# Designing a minibinder against tRNA adenosine deaminase

The surface of tRNA adenosine deaminase that this binder covers is built from loops, strands and helices, with acidic side chains lying beside aromatic and aliphatic ones. The binder is a helical protein of 64 residues.

Target sequence: MSDAEGVVDFVVVAYREEGQWQVESAPRQLGHDLNKIIELLRQRPGESGALAFVSVDEDFFYAVRMLGLDVRLLLSDVTAATDWPMARDVVERLGLPLPDDDDRVQPAGDLTIFADLGIEPMALAAICDDIDYYPDEMLMRIAARAGFGPQLDDVLP

Starting binder: SLTELDRQRLASMYSYYENRHPGMSPEELAEKAKKRARRLVNPAFASYTAEELLEIVKEERAKQ

Structure prediction before any mutation:
């Protein structure tokens, strides 16, 4: 019934309101459905682009950001799509081929997703490429650089 | 075949998951570590049983 809920570690939504970051937990089961994450973000009035972080099985994460009408996506590890339906959904939405045996661990998607928040593409790639870090640690480093580290820390388990 | 570093990395992943999941069985922990290690460390891990993975963990811990 809920083996799907057991594998998603957390879903969080972050948005800016009157210059202040707000970070909220969302139901973990939404992490299995990329379209529901996108819909959740559409319902947020975030002026500076609402975003979601979804951590899966303490293994990888994906991020979704709504900038105006644009949906920007990042998958921390493209090879996760070999094992995980939600990662496959991200890869397919990006219009990328599914990974095969020749693909190496690397992020997929829009590395400029947080550039306006001061996180350059190379820095984001470096965060994702470090196999000594797990998704919650990667996301905390992203949040700290973007300016909502304390707020994220307050909601993570 | 697995290098010494590959074995160390599997054991590290196992220990990370063990510390965060005190109620999870060793077999479940090994399968969780295997899923990550076969992608991030060495695809050869895919062919290992939970028992073989636990032996690797045991051997690596004995070196400490």
């Amino acid at each position: 019934m809920s083996d799907a809920e057991g594998v998603v570690d957390f879903v969080v939504v972050a948005y800016r309101e009157e210059g202040q970051w707000q970070v909220e937990s969302a139901p973990r089961q939404l992490g299995h459905d990329l379209n529901k994450i996108i819909e959740l973000l559409r319902q947020r009035p975030g002026e500076s682009g609402a975003l979601a972080f979804v951590s899966v099985d303490e293994d990888f994460f994906y991020a979704v950001r709504m900038l105006g009408l644009d949906v920007r996506l990042l998958l921390s590890d493209v090879t996760a799509a070999t094992d995980w339906p939600m990662a496959r959904d991200v890869v397919e939405r990006l219009g990328l081929p599914l990974p095969d045996d020749d693909d190496r661990v690397q992020p997929a998607g829009d590395l400029t997703i947080f550039a306006d928040l001061g996180i350059e593409p190379m820095a984001l790639a470096a965060i994702c490429d470090d196999i000594d870090y797990y998704p919650d640690e990667m996301l905390m480093r992203i949040a700290a650089r973007a300016g909502f580290g304390p707020q994220l820390d307050d909601v993570l388990p | 075949s697995l290098t010494e570093l590959d074995r160390q990395r599997l054991a590290s992943m196992y220990s990370y998951y063990e510390n965060r999941h005190p109620g999870m069985s060793p077999e479940e922990l090994a399968e969780k570590a295997k899923k990550r290690a076969r992608r991030l460390v060495n695809p050869a891990f895919a062919s290992y049983t939970a028992e073989e993975l636990l032996e690797i963990v045991k051997e690596e811990r004995a070196k400490q």

All structures and changes in binding described here are computed predictions, not experimental observations. Each candidate mutates the best design so far and is compared with it, and mutations carry forward only where stated.

## R20Y

Problem: What happens when tyrosine replaces Arg20 in the binder's first helix?

Solution: The candidate ranks far worse. Arginine forms salt bridges with target Glu58 and Asp136, whereas neutral tyrosine only grazes Glu58, suggesting that the charge matters.

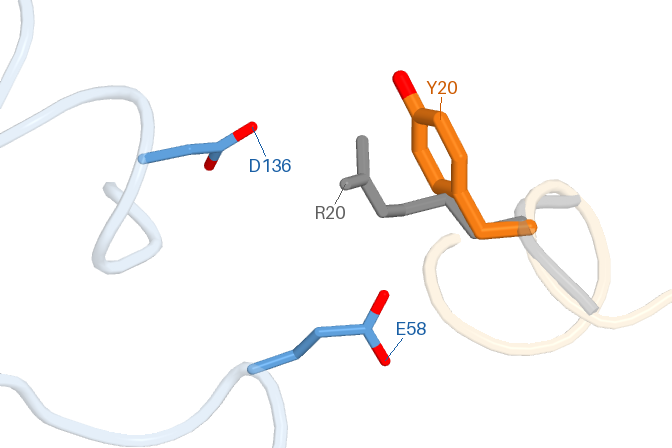
R20Y is shown with the old side chain in gray, the new one in orange, and target Glu58 and Asp136 in blue. The close-ups each come from a single predicted structure, whose polar contacts are dashed; the text follows the consensus of the predictions, so the two can differ.

## R36E

Problem: How does reversing the charge of Arg36, in helix 2, affect the design?

Solution: Predicted affinity decreases sharply. Arginine pairs with target Asp59, hydrogen-bonds to the backbones of Asp59 and Tyr133, and rests against Tyr134. With glutamate, no reliable binding arrangement emerges, plausibly because the acidic surface repels it.

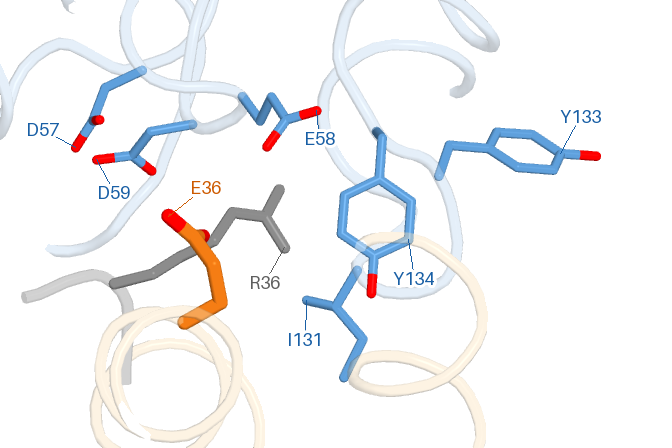
R36E appears with target Asp59, Tyr133 and Tyr134.

## M13Q/R36N/L40A

Problem: What follows from M13Q in helix 1, together with R36N and L40A in helix 2?

Solution: This candidate scores far below the start. Asn36 hydrogen-bonds to target Asp59 but loses the salt bridge. Ala40 gives up leucine's packing against target Val105 and Ile131, while residue 13 skims target Tyr134 either way. The mutations' separate effects are unresolved.

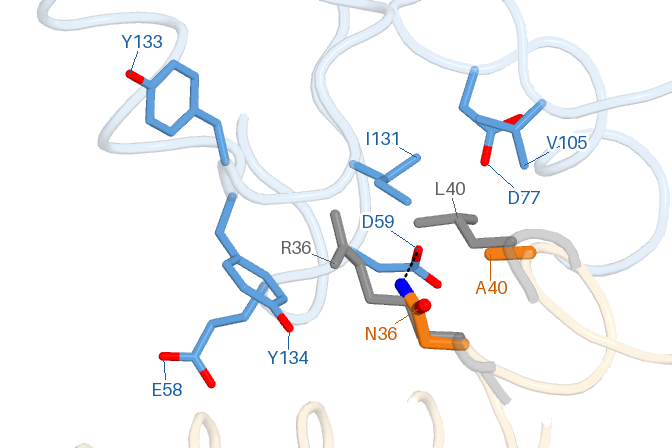
R36N and L40A are drawn with target Asp59, Val105 and Ile131.

## Y16K/R20K/R36M

Problem: Suppose lysines replace Tyr16 and Arg20 in helix 1, and methionine replaces Arg36. What then?

Solution: The binder is predicted to bind much worse. The original residues engage target Tyr134, Glu58, Asp136 and Asp59, but the new complex is too uncertain to interpret contact by contact.

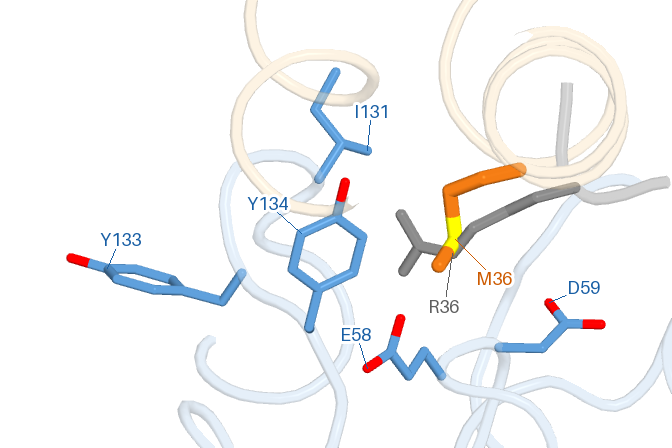
R36M is shown near target Asp59 and Tyr134.

## R20D

Problem: How does aspartate fare in place of Arg20?

Solution: It is far inferior by the score. The salt bridges disappear, and a negative charge now sits close to target Glu58, probably adding repulsion.

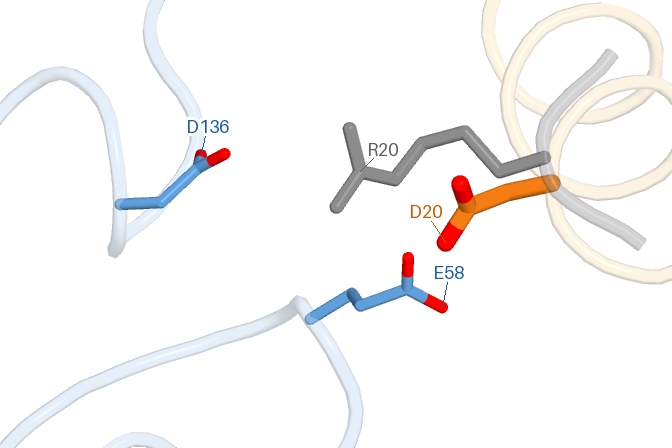
R20D appears beside target Glu58 and Asp136.

## K32I/R38K/V57I

Problem: What do K32I and R38K in helix 2 do alongside V57I in helix 4?

Solution: Together they rank far worse. Ile32 loses lysine's salt bridges to target Asp57 and Glu58, and Lys38 loses arginine's bridge to target Asp83. Binder residue 57 has no stable contact before or after. Other contacts rearrange too, so no single mutation can be blamed.

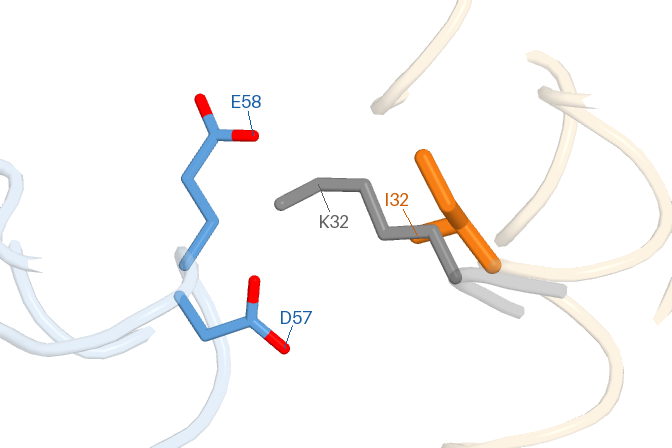
K32I is drawn with target Asp57 and Glu58.

## K35R

Problem: What comes of exchanging Lys35 for arginine in helix 2?

Solution: Predicted affinity increases, and K35R is kept. Lysine lies against target Trp84, while arginine forms a salt bridge with target Asp57. The charge is unchanged, so arginine's reach and broad guanidinium group may make the difference.

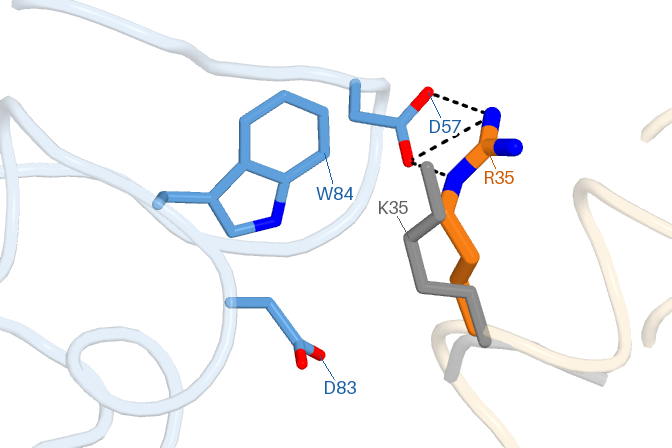
K35R is shown with target Asp57, Asp83 and Trp84.

## M13I

Problem: How does branched isoleucine compare with flexible Met13?

Solution: It scores above the best design so far and carries forward. Both side chains only brush the target, but binder Arg36 gains a hydrogen bond to the backbone of target Ile131. The benefit may therefore be indirect.

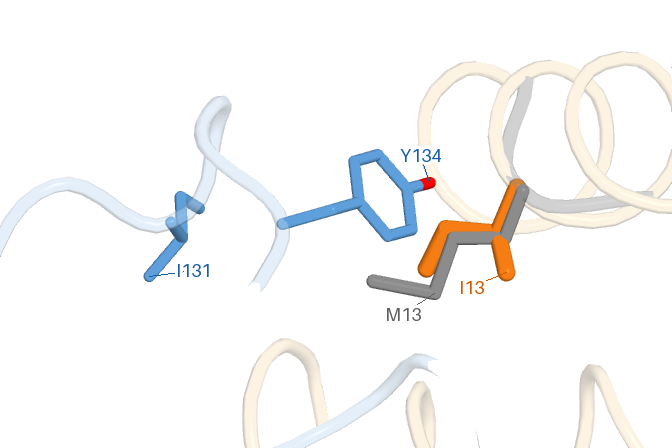
M13I appears near target Ile131 and Tyr134.

## R9M

Problem: What if methionine replaces Arg9 in helix 1?

Solution: The ranking is about the same, so Arg9 stays. Methionine packs more closely against target Ile131, with no evident benefit.

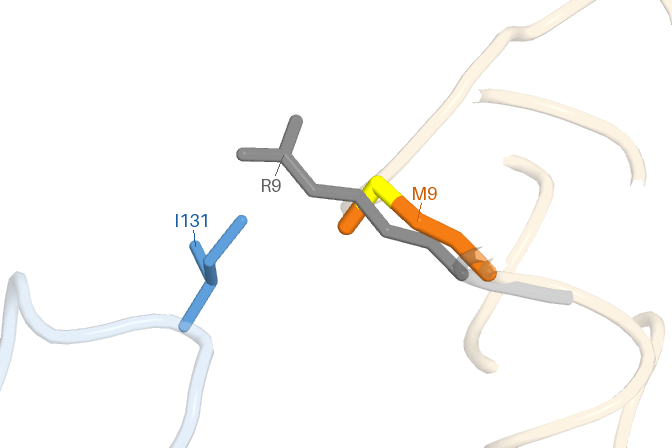
R9M is drawn beside target Ile131.

## R9V/Y16K/R36F

Problem: How does the binder respond to valine at position 9, lysine at 16 and phenylalanine at 36?

Solution: Its predicted affinity decreases greatly, and it cannot be placed reliably on the target. Losing the Tyr16 ring and Arg36's polar contacts is a plausible cause, though neither is isolated here.

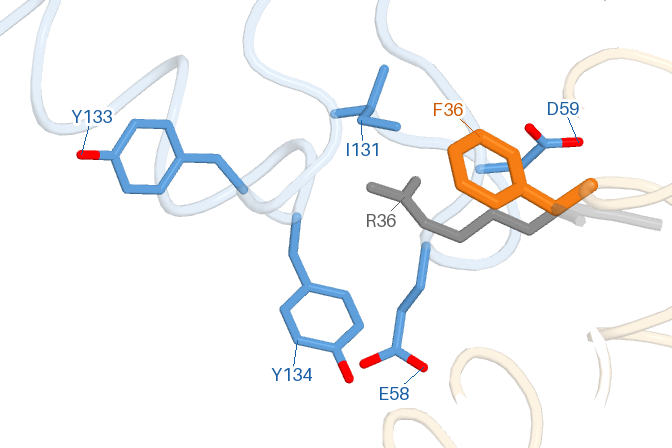
R36F is shown with target Asp59, Ile131 and Tyr134.

## R39Q

Problem: What does neutral glutamine do in place of Arg39 in helix 2?

Solution: The candidate scores about level, and Arg39 remains. Glutamine preserves a hydrogen bond to target Thr79 but loses salt bridges to Asp59 and Asp77. The contacts do not explain why this costs so little.

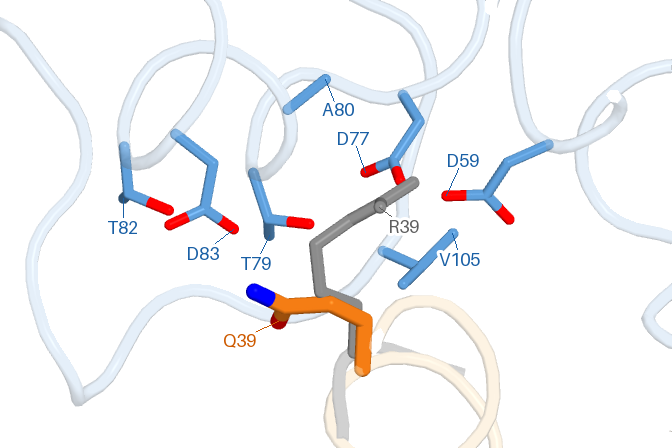
R39Q appears with target Asp59, Asp77 and Thr79.

## R36Y

Problem: Where does tyrosine at position 36 leave the design?

Solution: It ranks far worse, with no dependable model of the complex. Tyrosine can donate a hydrogen bond, but presumably cannot reproduce arginine's charge pairing with target Asp59 or its hold on the nearby backbone.

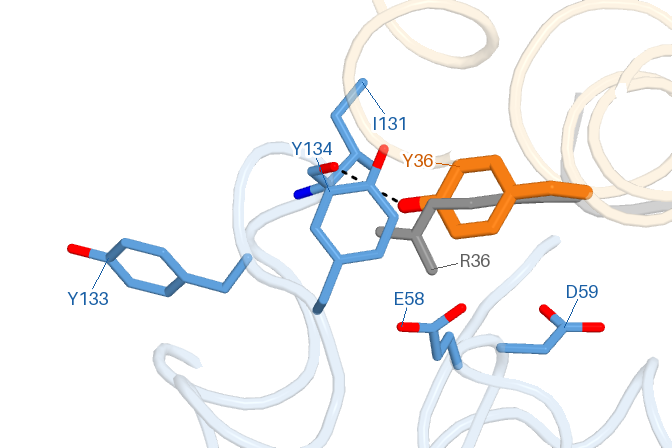
R36Y is drawn with target Asp59, Ile131 and Tyr133.

## R35K

Problem: What happens if Arg35 returns to lysine, now with Ile13 present?

Solution: The candidate is predicted to bind worse. Both residues lie against target Trp84 here, but only arginine bridges to Asp57, supporting the inference that this pairing helps.

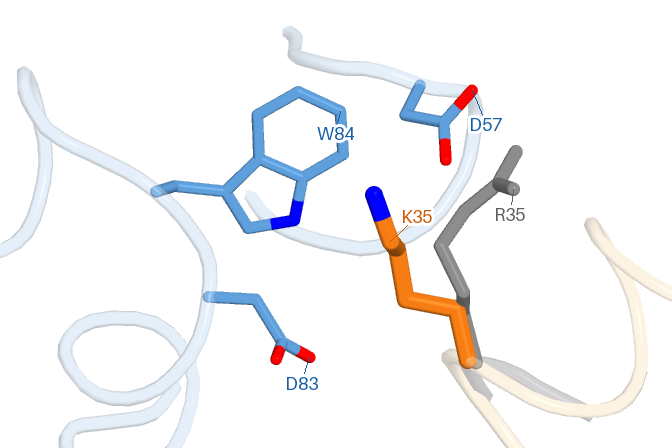
R35K is shown beside target Asp57 and Trp84.

## Y16Q

Problem: How does glutamine compare with Tyr16?

Solution: It is much inferior by the score. Glutamine still contacts target Tyr134, and binder Arg20 even gains a salt bridge to target Glu137. The contacts leave the drop unexplained, although an aromatic ring may offer better packing.

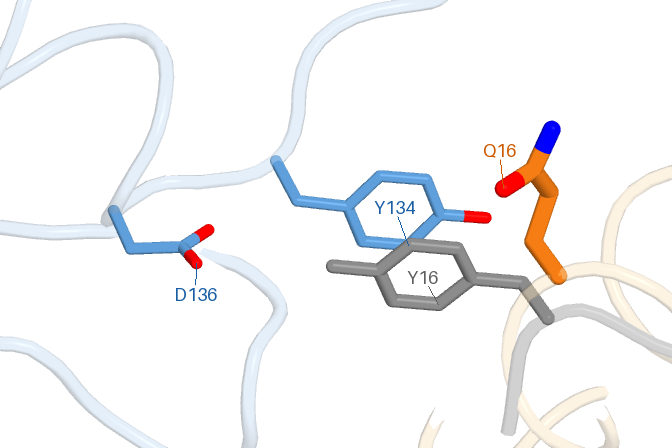
Y16Q appears near target Tyr134 and Asp136.

## R38K/L40A/T49P

Problem: What results from combining R38K and L40A with T49P in a binder loop?

Solution: The candidate ranks better, and all three mutations are kept. Lys38 forms a salt bridge with target Asp83, which arginine only grazes in the preceding design. Ala40 loses most packing against target Val105 and Ile131. Pro49 makes no lasting target contact but might stiffen its loop. Credit belongs to the combination.

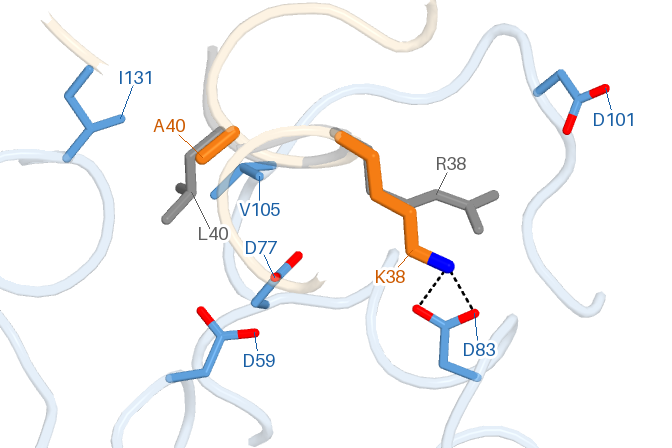
L40A and R38K are drawn with target Asp83, Val105 and Ile131.

## R36I

Problem: What is the effect of hydrophobic isoleucine in place of Arg36?

Solution: Predicted affinity decreases steeply. Isoleucine still touches target Asp59, but the salt bridge and backbone hydrogen bonds vanish. Filling the space is apparently not enough.

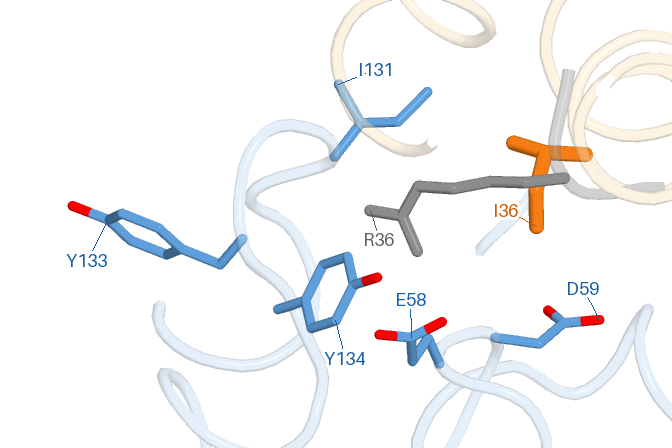
R36I is shown with target Asp59, Ile131 and Tyr133.

## K32A

Problem: What does shortening Lys32 to alanine do?

Solution: The candidate scores far below the best design so far. Alanine loses the salt bridges to target Asp57 and Glu58 and the hydrogen bond to Asp57's backbone. This single mutation suggests that the position needs a long, positive side chain.

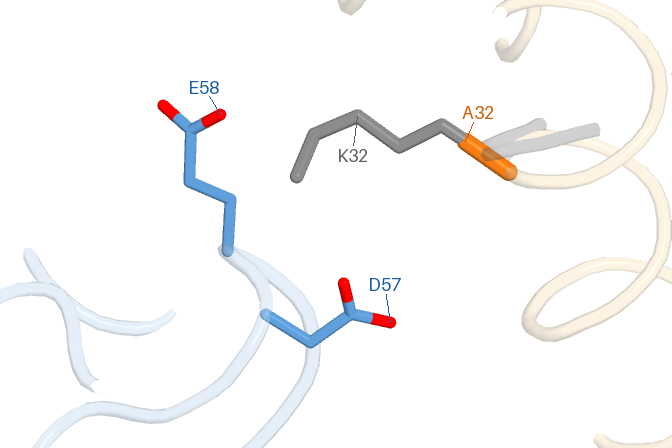
K32A appears beside target Asp57 and Glu58.

## E28Y

Problem: How does tyrosine fare in place of Glu28 in helix 2?

Solution: Predicted affinity is essentially unchanged, and Glu28 stays. Neither residue contacts the target consistently, which fits that result.

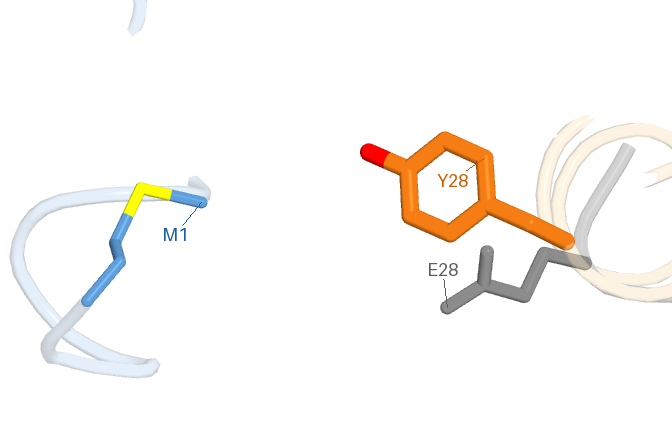
E28Y is drawn with target Met1.

## H21K

Problem: What happens when lysine replaces His21 in the loop after helix 1?

Solution: The candidate ranks far worse. Histidine hydrogen-bonds to target Glu58 and lies against it, while lysine makes a salt bridge instead. That exchange does not readily explain the loss, but the ring's fit may matter more than added charge.

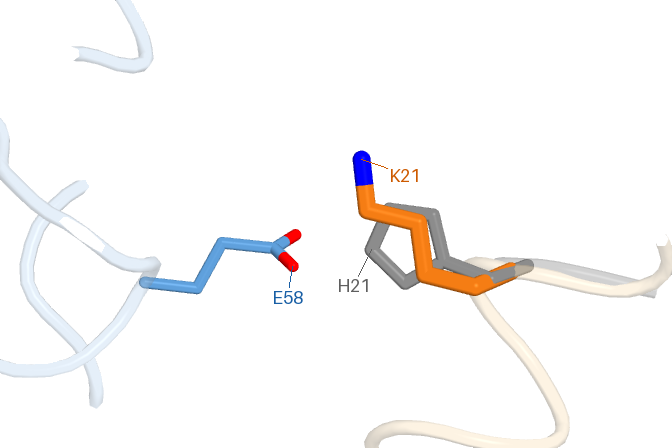
H21K is shown beside target Glu58.

## The resulting design

The overall best design carries M13I/K35R/R38K/L40A/T49P. It is predicted to bind far better than the start, and its interface is modelled with confidence.

Final binder: SLTELDRQRLASIYSYYENRHPGMSPEELAEKAKRRAKRAVNPAFASYPAEELLEIVKEERAKQ

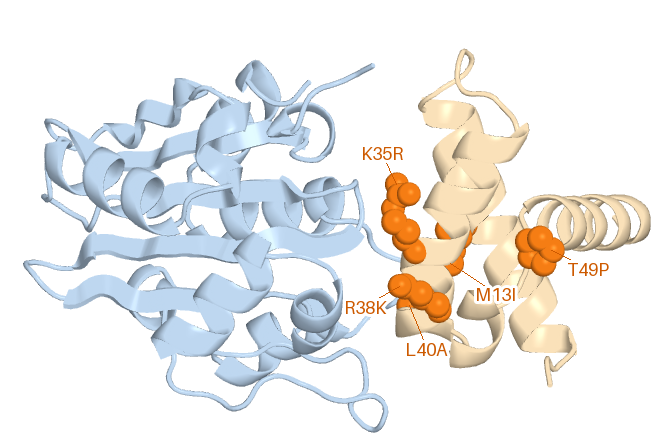
The whole final complex shows the target in pale blue and the binder in pale orange, with side chains that differ from the start as orange spheres.

## What does this target want from a binder?

The predictions favor long, positive side chains facing the target's acidic residues. Binder Arg36 is the clearest case, pairing with target Asp59 and bonding to the target backbone, and every candidate that replaces it ranks far worse. Binder Arg20 serves target Glu58 and Asp136, while Lys32 serves target Asp57 and Glu58. At binder position 35, arginine is preferred to lysine, probably for its bridge to target Asp57.

Shape appears to count as well. On the binder, the predictions favor the Tyr16 ring against target Tyr134, His21 against target Glu58, and isoleucine at position 13. Lys38, Ala40 and Pro49 are supported only as a set, while positions 9, 28 and 39 each tolerate the single mutation tried.

They argue against removing the positive charge at binder positions 20, 32 or 36, placing acids at 20 or 36, and giving up the rings at 16 or 21, even in exchange for a new salt bridge.